Designing a nanobody against a DUF7417 domain-containing protein

This site on a DUF7417 domain-containing protein poses a problem of mixed chemistry. Its helices present aromatic and aliphatic side chains next to several acids and an arginine, so a binder must cover greasy surface while accommodating the charges around it. Every structure and change in binding described here is a computed prediction, and none has been measured.

The target sequence is: MTDSIEADEAPPKRHMTTLEACLICEGEKEADEATVLEAWAYLIRTGVVWSLQGFYGRTAADLIEGGTISRDGKVLV

The starting nanobody, of 113 residues, is: DVQLQASGGGSVQAGGSLRLSCVASQNISDFDSVGWYRQVPGSQRERVALIIKTAKIYAGSVEGRFTISRDNAKNSIYLQMNNLKPEDSAVYYCRALGEPEYWGQGTQVTVSS

Computed backbone of the complex, before any changes:
């Protein structure tokens, strides 16, 4: 872990962060369906989704098995 | 032990509407997510609509026509289906995704042209 988690590694504001993705996936930050799917795709692509609470892993597996998001984190439909 | 009881299926002409209901025997607020799936005989079960926390996600084939909702106070999950097409004919199953996960018994929807 770095000394500066959010601020040091924060990309330009057009890039999604892990914190932002989690807030969107949990419904804490309002987003349209496409952005919700991209947040899930981001967590899958980075692999972080499997390290979080069981909710994340179960939901990610369902989205992958259902063909909504690929195993490498690309939104398919 | 949680049981989900699906109802509201039936026969309707194309362009019509149906509202599916799914009542849980226990408090559904304990579940991460709830959803509706459908299956035509000989095919794999497909996701129709899912509520993940507060976010709603729809299969592209039903977007704009179907609306999923949940009412935790009534332990119920709903699917409002408008502008129905023959392609929507299937057995519809409600699901509560949690630990453990549970499925309803299914309710048949038949849409005739």
């Amino acid at each position: 872990m770095t000394d500066s988690i959010e601020a040091d590694e924060a990309p330009p504001k057009r890039h999604m962060t892990t914190l932002e993705a989690c807030l969107i996936c949990e419904g804490e930050k309002e987003a349209d369906e496409a952005t919700v799917l991209e947040a899930w795709a981001y967590l899958i692509r980075t692999g972080v989704v499997w390290s979080l609470q069981g909710f994340y892993g179960r939901t990610a597996a369902d989205l992958i098995e259902g063909g909504t998001i690929s195993r490498d984190g690309k939104v398919l439909v | 032990d949680v049981q989900l009881q699906a109802s509201g299926g039936g026969s309707v002409q194309a362009g019509g509407s149906l509202r599916l209901s799914c009542v849980a025997s226990q408090n559904i607020s304990d579940f991460d997510s709830v959803g509706w799936y459908r299956q035509v005989p000989g095919s794999q079960r497909e996701r129709v609509a899912l509520i993940i926390k507060t976010a709603k996600i729809y299969a592209g084939s039903v977007e704009g026509r179907f609306t999923i909702s949940r009412d935790n106070a009534k332990n119920s999950i709903y699917l409002q289906m408008n502008n129905l097409k023959p392609e929507d004919s299937a057995v519809y199953y409600c699901r509560a995704l949690g630990e453990p996960e549970y499925w309803g018994q299914g309710t048949q929807v038949t849409v005739s042209s």

Residues are numbered sequentially along each chain, not by an antibody scheme. All substitutions are in the binder, and each mutant is made from, and compared with, the best design so far.

1. Would the K53Y mutant be a stronger or a weaker candidate for binding the target? Much weaker, it seems. The binder's Lys53, in CDR2, lies against the target's Glu26 and Phe55, whereas the tyrosine mutant cannot be placed reliably. Lysine offers a flexible hydrocarbon stem and a positive tip, which may suit an aromatic ring beside an acid better than a rigid, neutral ring does.

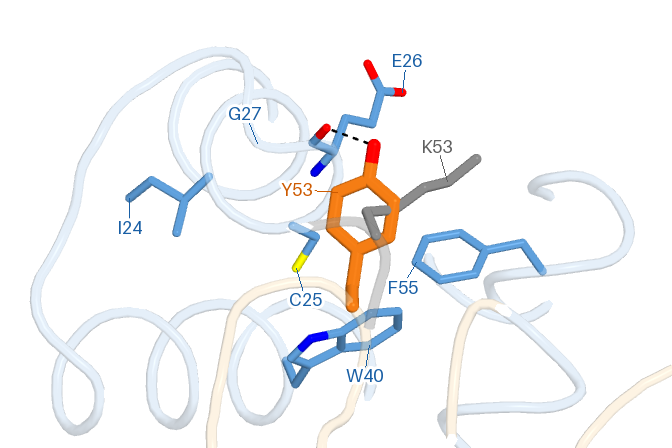
K53Y near the target's Glu26, Trp40 and Phe55, with the old side chain in gray, the new one in orange and target residues in blue. Throughout, dashed lines are the polar contacts of just the one model drawn; the description keeps to bonds found in a majority of the models.

2. Would K53A strengthen the binder's grip? No, the predicted grip weakens, and the binding position is again uncertain. Alanine is too short to reproduce the lysine's contacts with the target's Glu26 and Phe55. Excess bulk is therefore unlikely to be the only difficulty here, and reach or charge probably matters too.

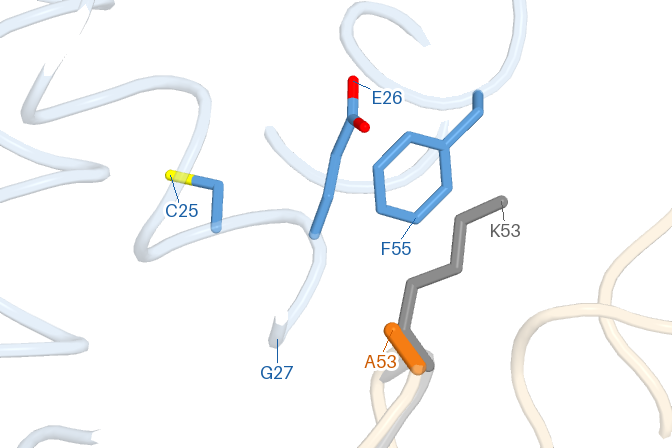
K53A laid onto the earlier design's pose, near the target's Glu26 and Phe55.

3. Where does K53W with E99F belong: stronger binder, weaker binder or no change? It is predicted to be a weaker binder, with no dependable placement. Tryptophan replaces the lysine beside the target's Glu26 and Phe55, while phenylalanine replaces a CDR3 glutamate that grazes the target's Arg58. Each removes a charge opposite to that of a target neighbour, so either could be responsible.

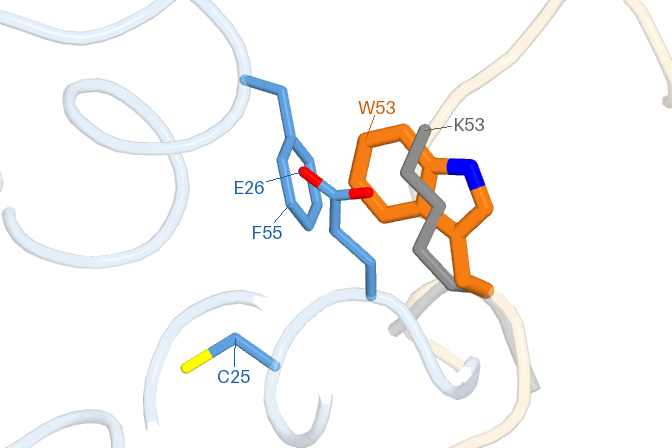
K53W laid onto the earlier design's pose, near the target's Cys25, Glu26 and Phe55.

4. What do D32E and I52T together mean for binding? Predicted binding is greatly reduced, and no clear complex emerges. The binder's Asp32, in CDR1, rests on the target's Phe55, and its Ile52, in CDR2, nestles against Trp40, Phe55 and Thr59. Threonine would bring a hydroxyl to this largely nonpolar patch, and glutamate would push the acid farther out. Their effects cannot be separated.

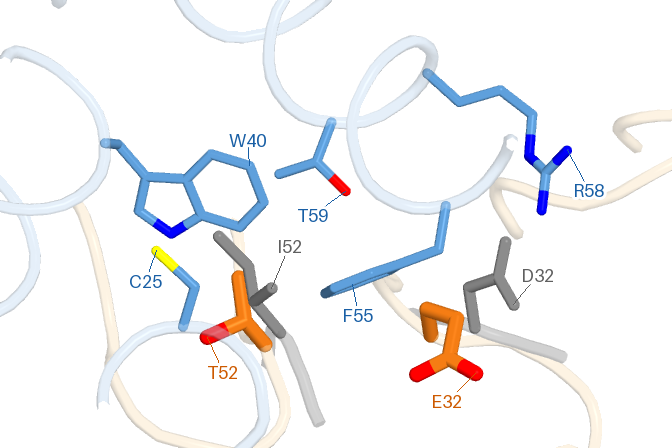
I52T and D32E near the target's Trp40, Phe55, Arg58 and Thr59.

5. How does T54N with L97E change affinity? It probably lowers it sharply, and the modelled docking becomes unreliable. The binder's Thr54 (CDR2) only brushes the target's Gly27, and its Leu97 (CDR3) only brushes Arg58 and Thr59. Such light contacts do not explain so large a loss, although a new acid near the target's Asp62 could be repelled.

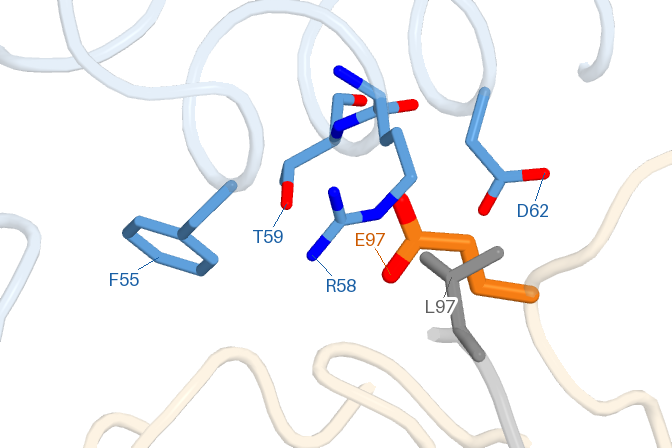
L97E near the target's Phe55, Arg58, Thr59 and Asp62.

6. Would one expect K53N with K56P to bind less well than the best design so far? Yes, far weaker binding is expected, with no settled orientation. Asparagine lacks the length and charge of the lysine beside the target's Glu26 and Phe55. The binder's Lys56 scarcely reaches the target's Glu33, but proline there could distort the CDR2 backbone. Either substitution may contribute.

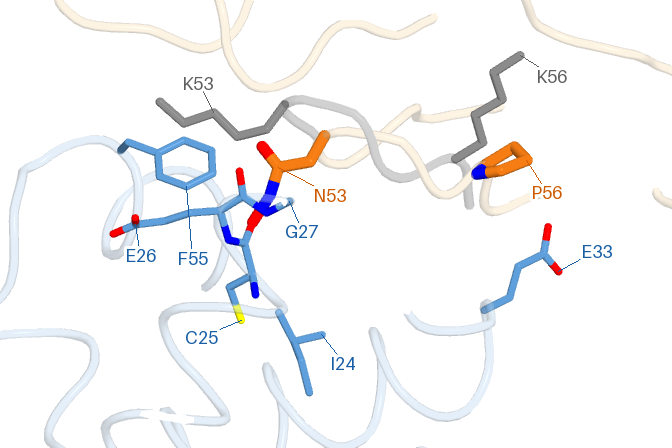
K53N and K56P near the target's Glu26, Gly27, Glu33 and Phe55.

7. Is the I52F mutant a stronger or a weaker candidate? Weaker, the prediction suggests, and its position on the target is in doubt. Phenylalanine keeps the nonpolar character of the isoleucine that meets the target's Trp40, Phe55 and Thr59, but its broad, flat ring may not fit the same space.

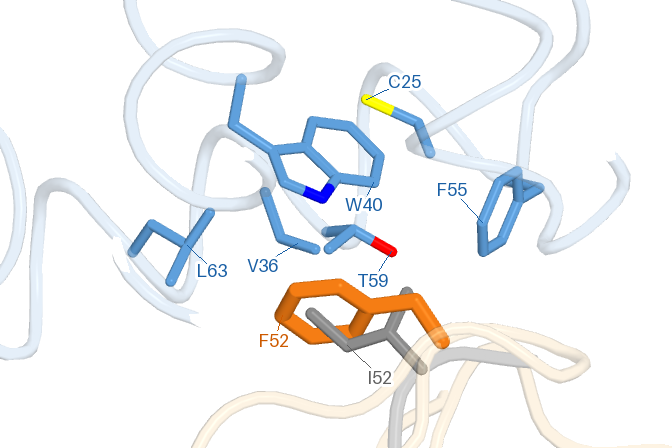
I52F near the target's Val36, Trp40, Phe55, Thr59 and Leu63.

8. Would I52V tighten the grip? No, the computed grip loosens, and this mutant also lacks a trustworthy placement. Valine keeps isoleucine's branching but is one carbon smaller, and may underfill the space by the target's Trp40, Phe55 and Thr59. With both larger and smaller nonpolar residues losing ground, this patch appears to select for shape.

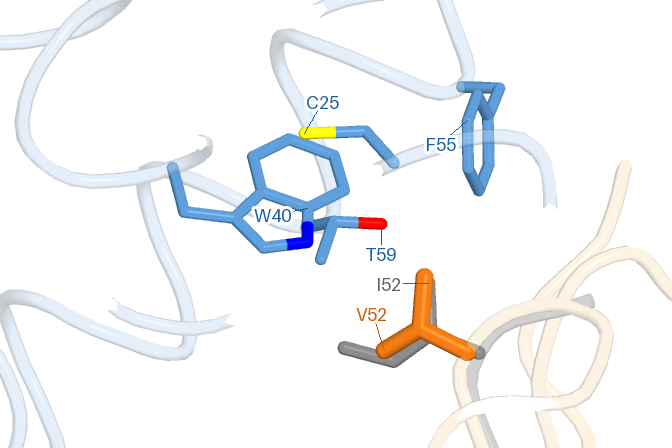
I52V near the target's Cys25, Trp40, Phe55 and Thr59.

9. Does D32L with T54S count as stronger, weaker or unchanged? Weaker, by prediction, with the arrangement of the complex unresolved. Leucine might seem a natural partner for the target's Phe55, but it removes an acid from the neighbourhood of the target's Arg58. Serine also trims a methyl group from the residue skimming the target's Gly27, so the loss cannot be assigned to leucine alone.

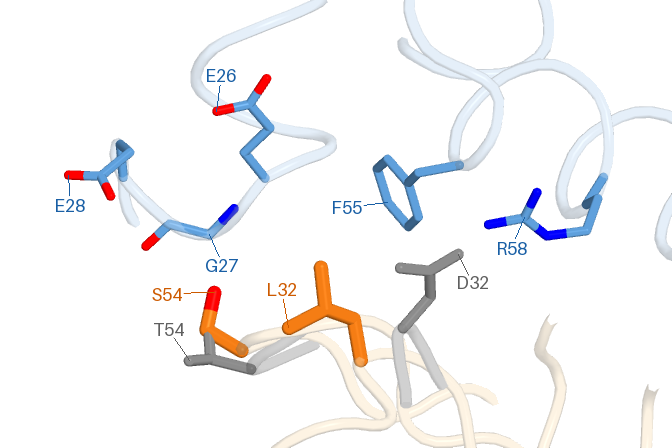
D32L and T54S laid onto the earlier design's pose, near the target's Gly27, Phe55 and Arg58.

10. What is the binding consequence of Y58N? Predicted binding is enhanced. This CDR2 position makes a backbone hydrogen bond to the target's Glu33 with either tyrosine or asparagine, so the bond does not need the ring. A smaller polar side chain may sit more comfortably, but the contacts do not explain the gain. Y58N is carried forward.

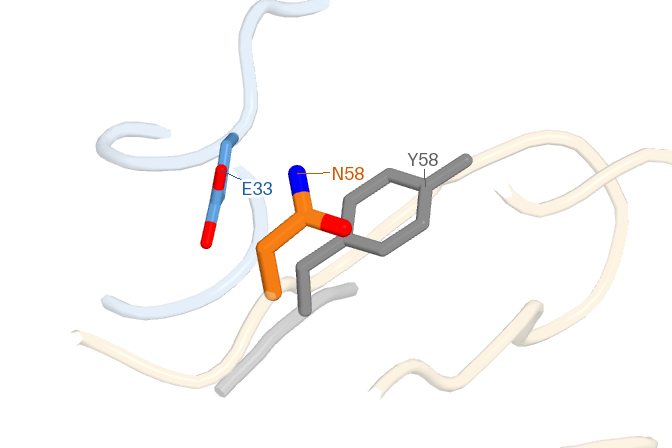
Y58N beside the target's Glu33.

11. What does L97S do to affinity? It probably lowers it. In the best design so far, the binder's Leu97 leans on the target's Asp62, and serine exchanges that packing for a hydrogen bond to the same residue. An exposed hydrogen bond competes with water and may not repay the loss of leucine's larger contact surface. Leucine stays.

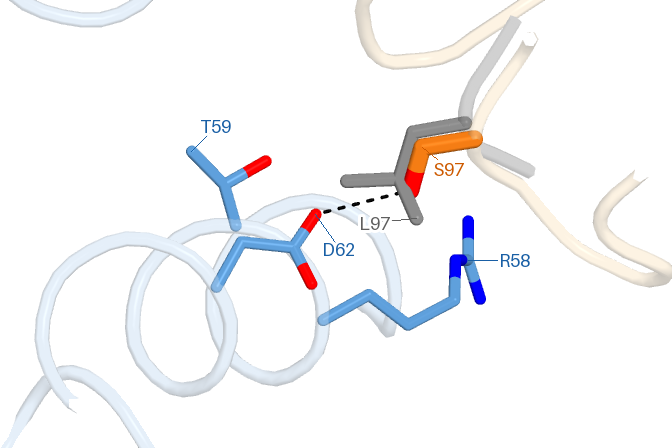
L97S near the target's Arg58, Thr59 and Asp62.

12. Would one expect I28V with K56A to bind less well than the best design so far? No, better binding is expected. Position 28, in CDR1, has no lasting target contact with either side chain, and position 56 only grazes the target's Glu33 before and after. However, the binder's Ala59 gains a backbone hydrogen bond to Glu33 and packs against the target's Val77. This suggests that CDR2 settles differently, though neither substitution can be credited alone. Both are kept.

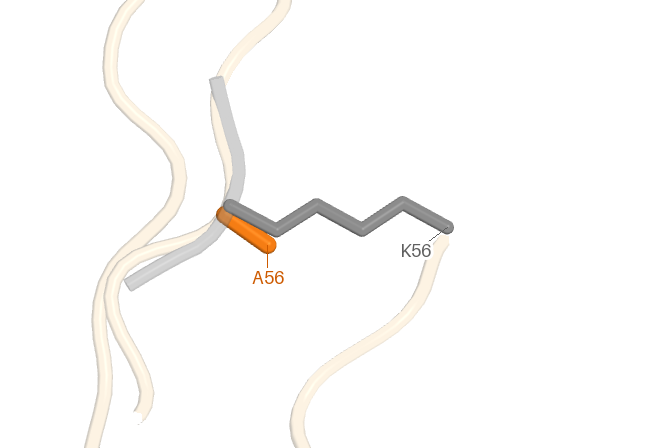
K56A, with no target residue close enough to be drawn.

13. Would the P100G mutant be a stronger or a weaker candidate? Stronger, it seems. Neither proline nor glycine at this CDR3 position touches the target consistently, but other contacts shift. The binder's Gly98 gains a backbone hydrogen bond to the target's Arg58, and its Ile57 gains packing on Glu33. Meanwhile, the binder's Tyr37 loses its hydrogen bond to Asp62, and its Glu99 loses a salt bridge with Arg58. Glycine's flexibility may let the loop find a better overall fit. P100G is retained.

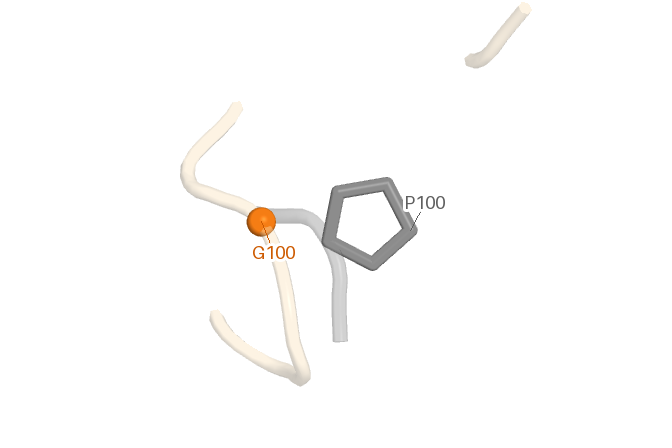
P100G, with no target residue near enough to appear.

14. Would D32H strengthen the grip? No, the predicted grip is far weaker, and no convincing placement remains. By now the binder's Asp32 both rests on the target's Phe55 and forms a salt bridge with its Arg58. Histidine is bulkier and cannot supply the negative charge. Since the earlier glutamate mutant also fared badly, albeit alongside I52T, aspartate's short length may matter as well.

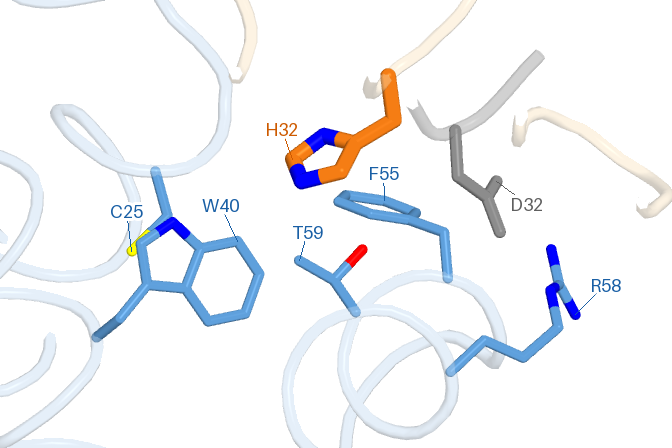
D32H near the target's Trp40, Phe55, Arg58 and Thr59.

15. Is I52P a stronger binder, a weaker binder or no different? It is modelled as a much weaker binder, without a well-defined complex. The binder's Ile52 now touches the target's Leu63 as well as Trp40, Phe55 and Thr59. Proline probably cannot fill that space, and it also constrains the backbone and removes an amide hydrogen.

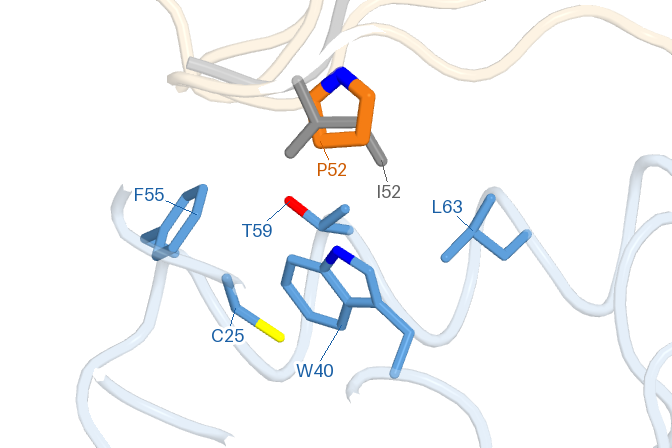
I52P near the target's Trp40, Phe55, Thr59 and Leu63.

16. What does I57F mean for binding? Computed binding is reduced. The binder's Ile57, in CDR2, packs against the target's Glu33 and Leu37, and phenylalanine keeps both contacts while adding Val36. However, the binder's neighbouring Asn58 loses its backbone hydrogen bond to Glu33. The ring may displace the backbone, costing more than the added packing returns.

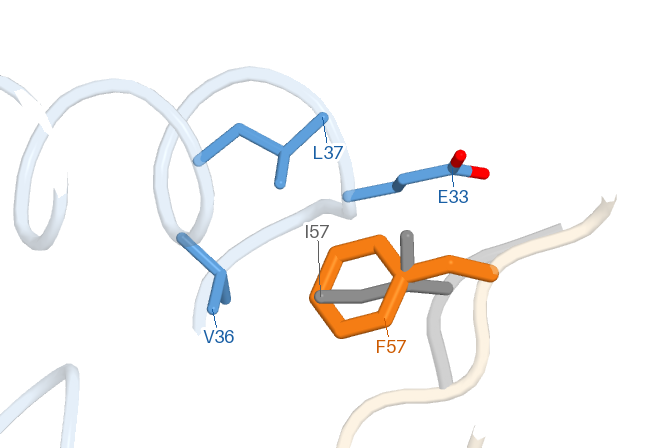
I57F near the target's Glu33, Val36 and Leu37.

The best design overall is mutant 13, which carries I28V, K56A, Y58N and P100G. It is predicted to bind far better than the starting nanobody, although its modelled interface is only moderately certain.

Its sequence is: DVQLQASGGGSVQAGGSLRLSCVASQNVSDFDSVGWYRQVPGSQRERVALIIKTAAINAGSVEGRFTISRDNAKNSIYLQMNNLKPEDSAVYYCRALGEGEYWGQGTQVTVSS

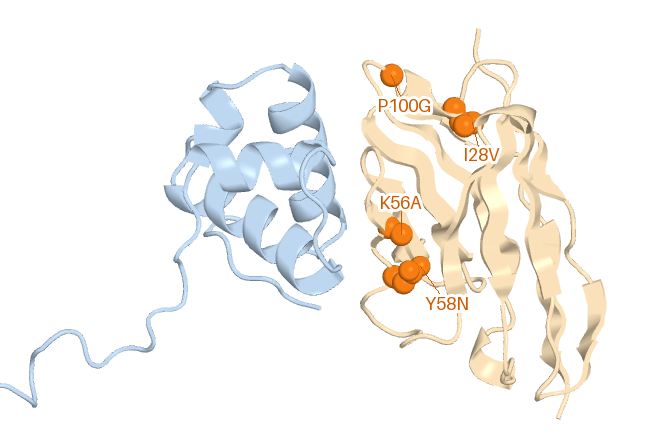
The whole final complex, with the target in pale blue, the binder in pale orange and the side chains that differ from the start as orange spheres.

What does this target want from a binder? The predictions favor isoleucine at binder position 52 for the patch formed by the target's Trp40, Phe55, Thr59 and Leu63. Beside it they favor a long, positive lysine at 53, against Glu26 and Phe55, and a short, acidic aspartate at 32, against Phe55 and Arg58. Aliphatic side chains suit binder positions 57 and 97, with isoleucine on the target's Leu37 and leucine on its Asp62.

Polar contacts complete the modelled interface. The backbone of the binder's Asn58 and Ala59 bonds to the target's Glu33, and that of its Gly98 to Arg58. The binder's Arg47 and Arg95 form salt bridges with Asp62, and its Ala55 touches Val36, though these three positions are never varied.

The predictions argue against aromatic rings at binder positions 32, 52, 53 and 57, against shrinking 52 or 53, and against trading the packing at 97 for a hydrogen bond. They favor leaving the central contacts intact and using smaller residues around them, such as asparagine at 58 and glycine at 100.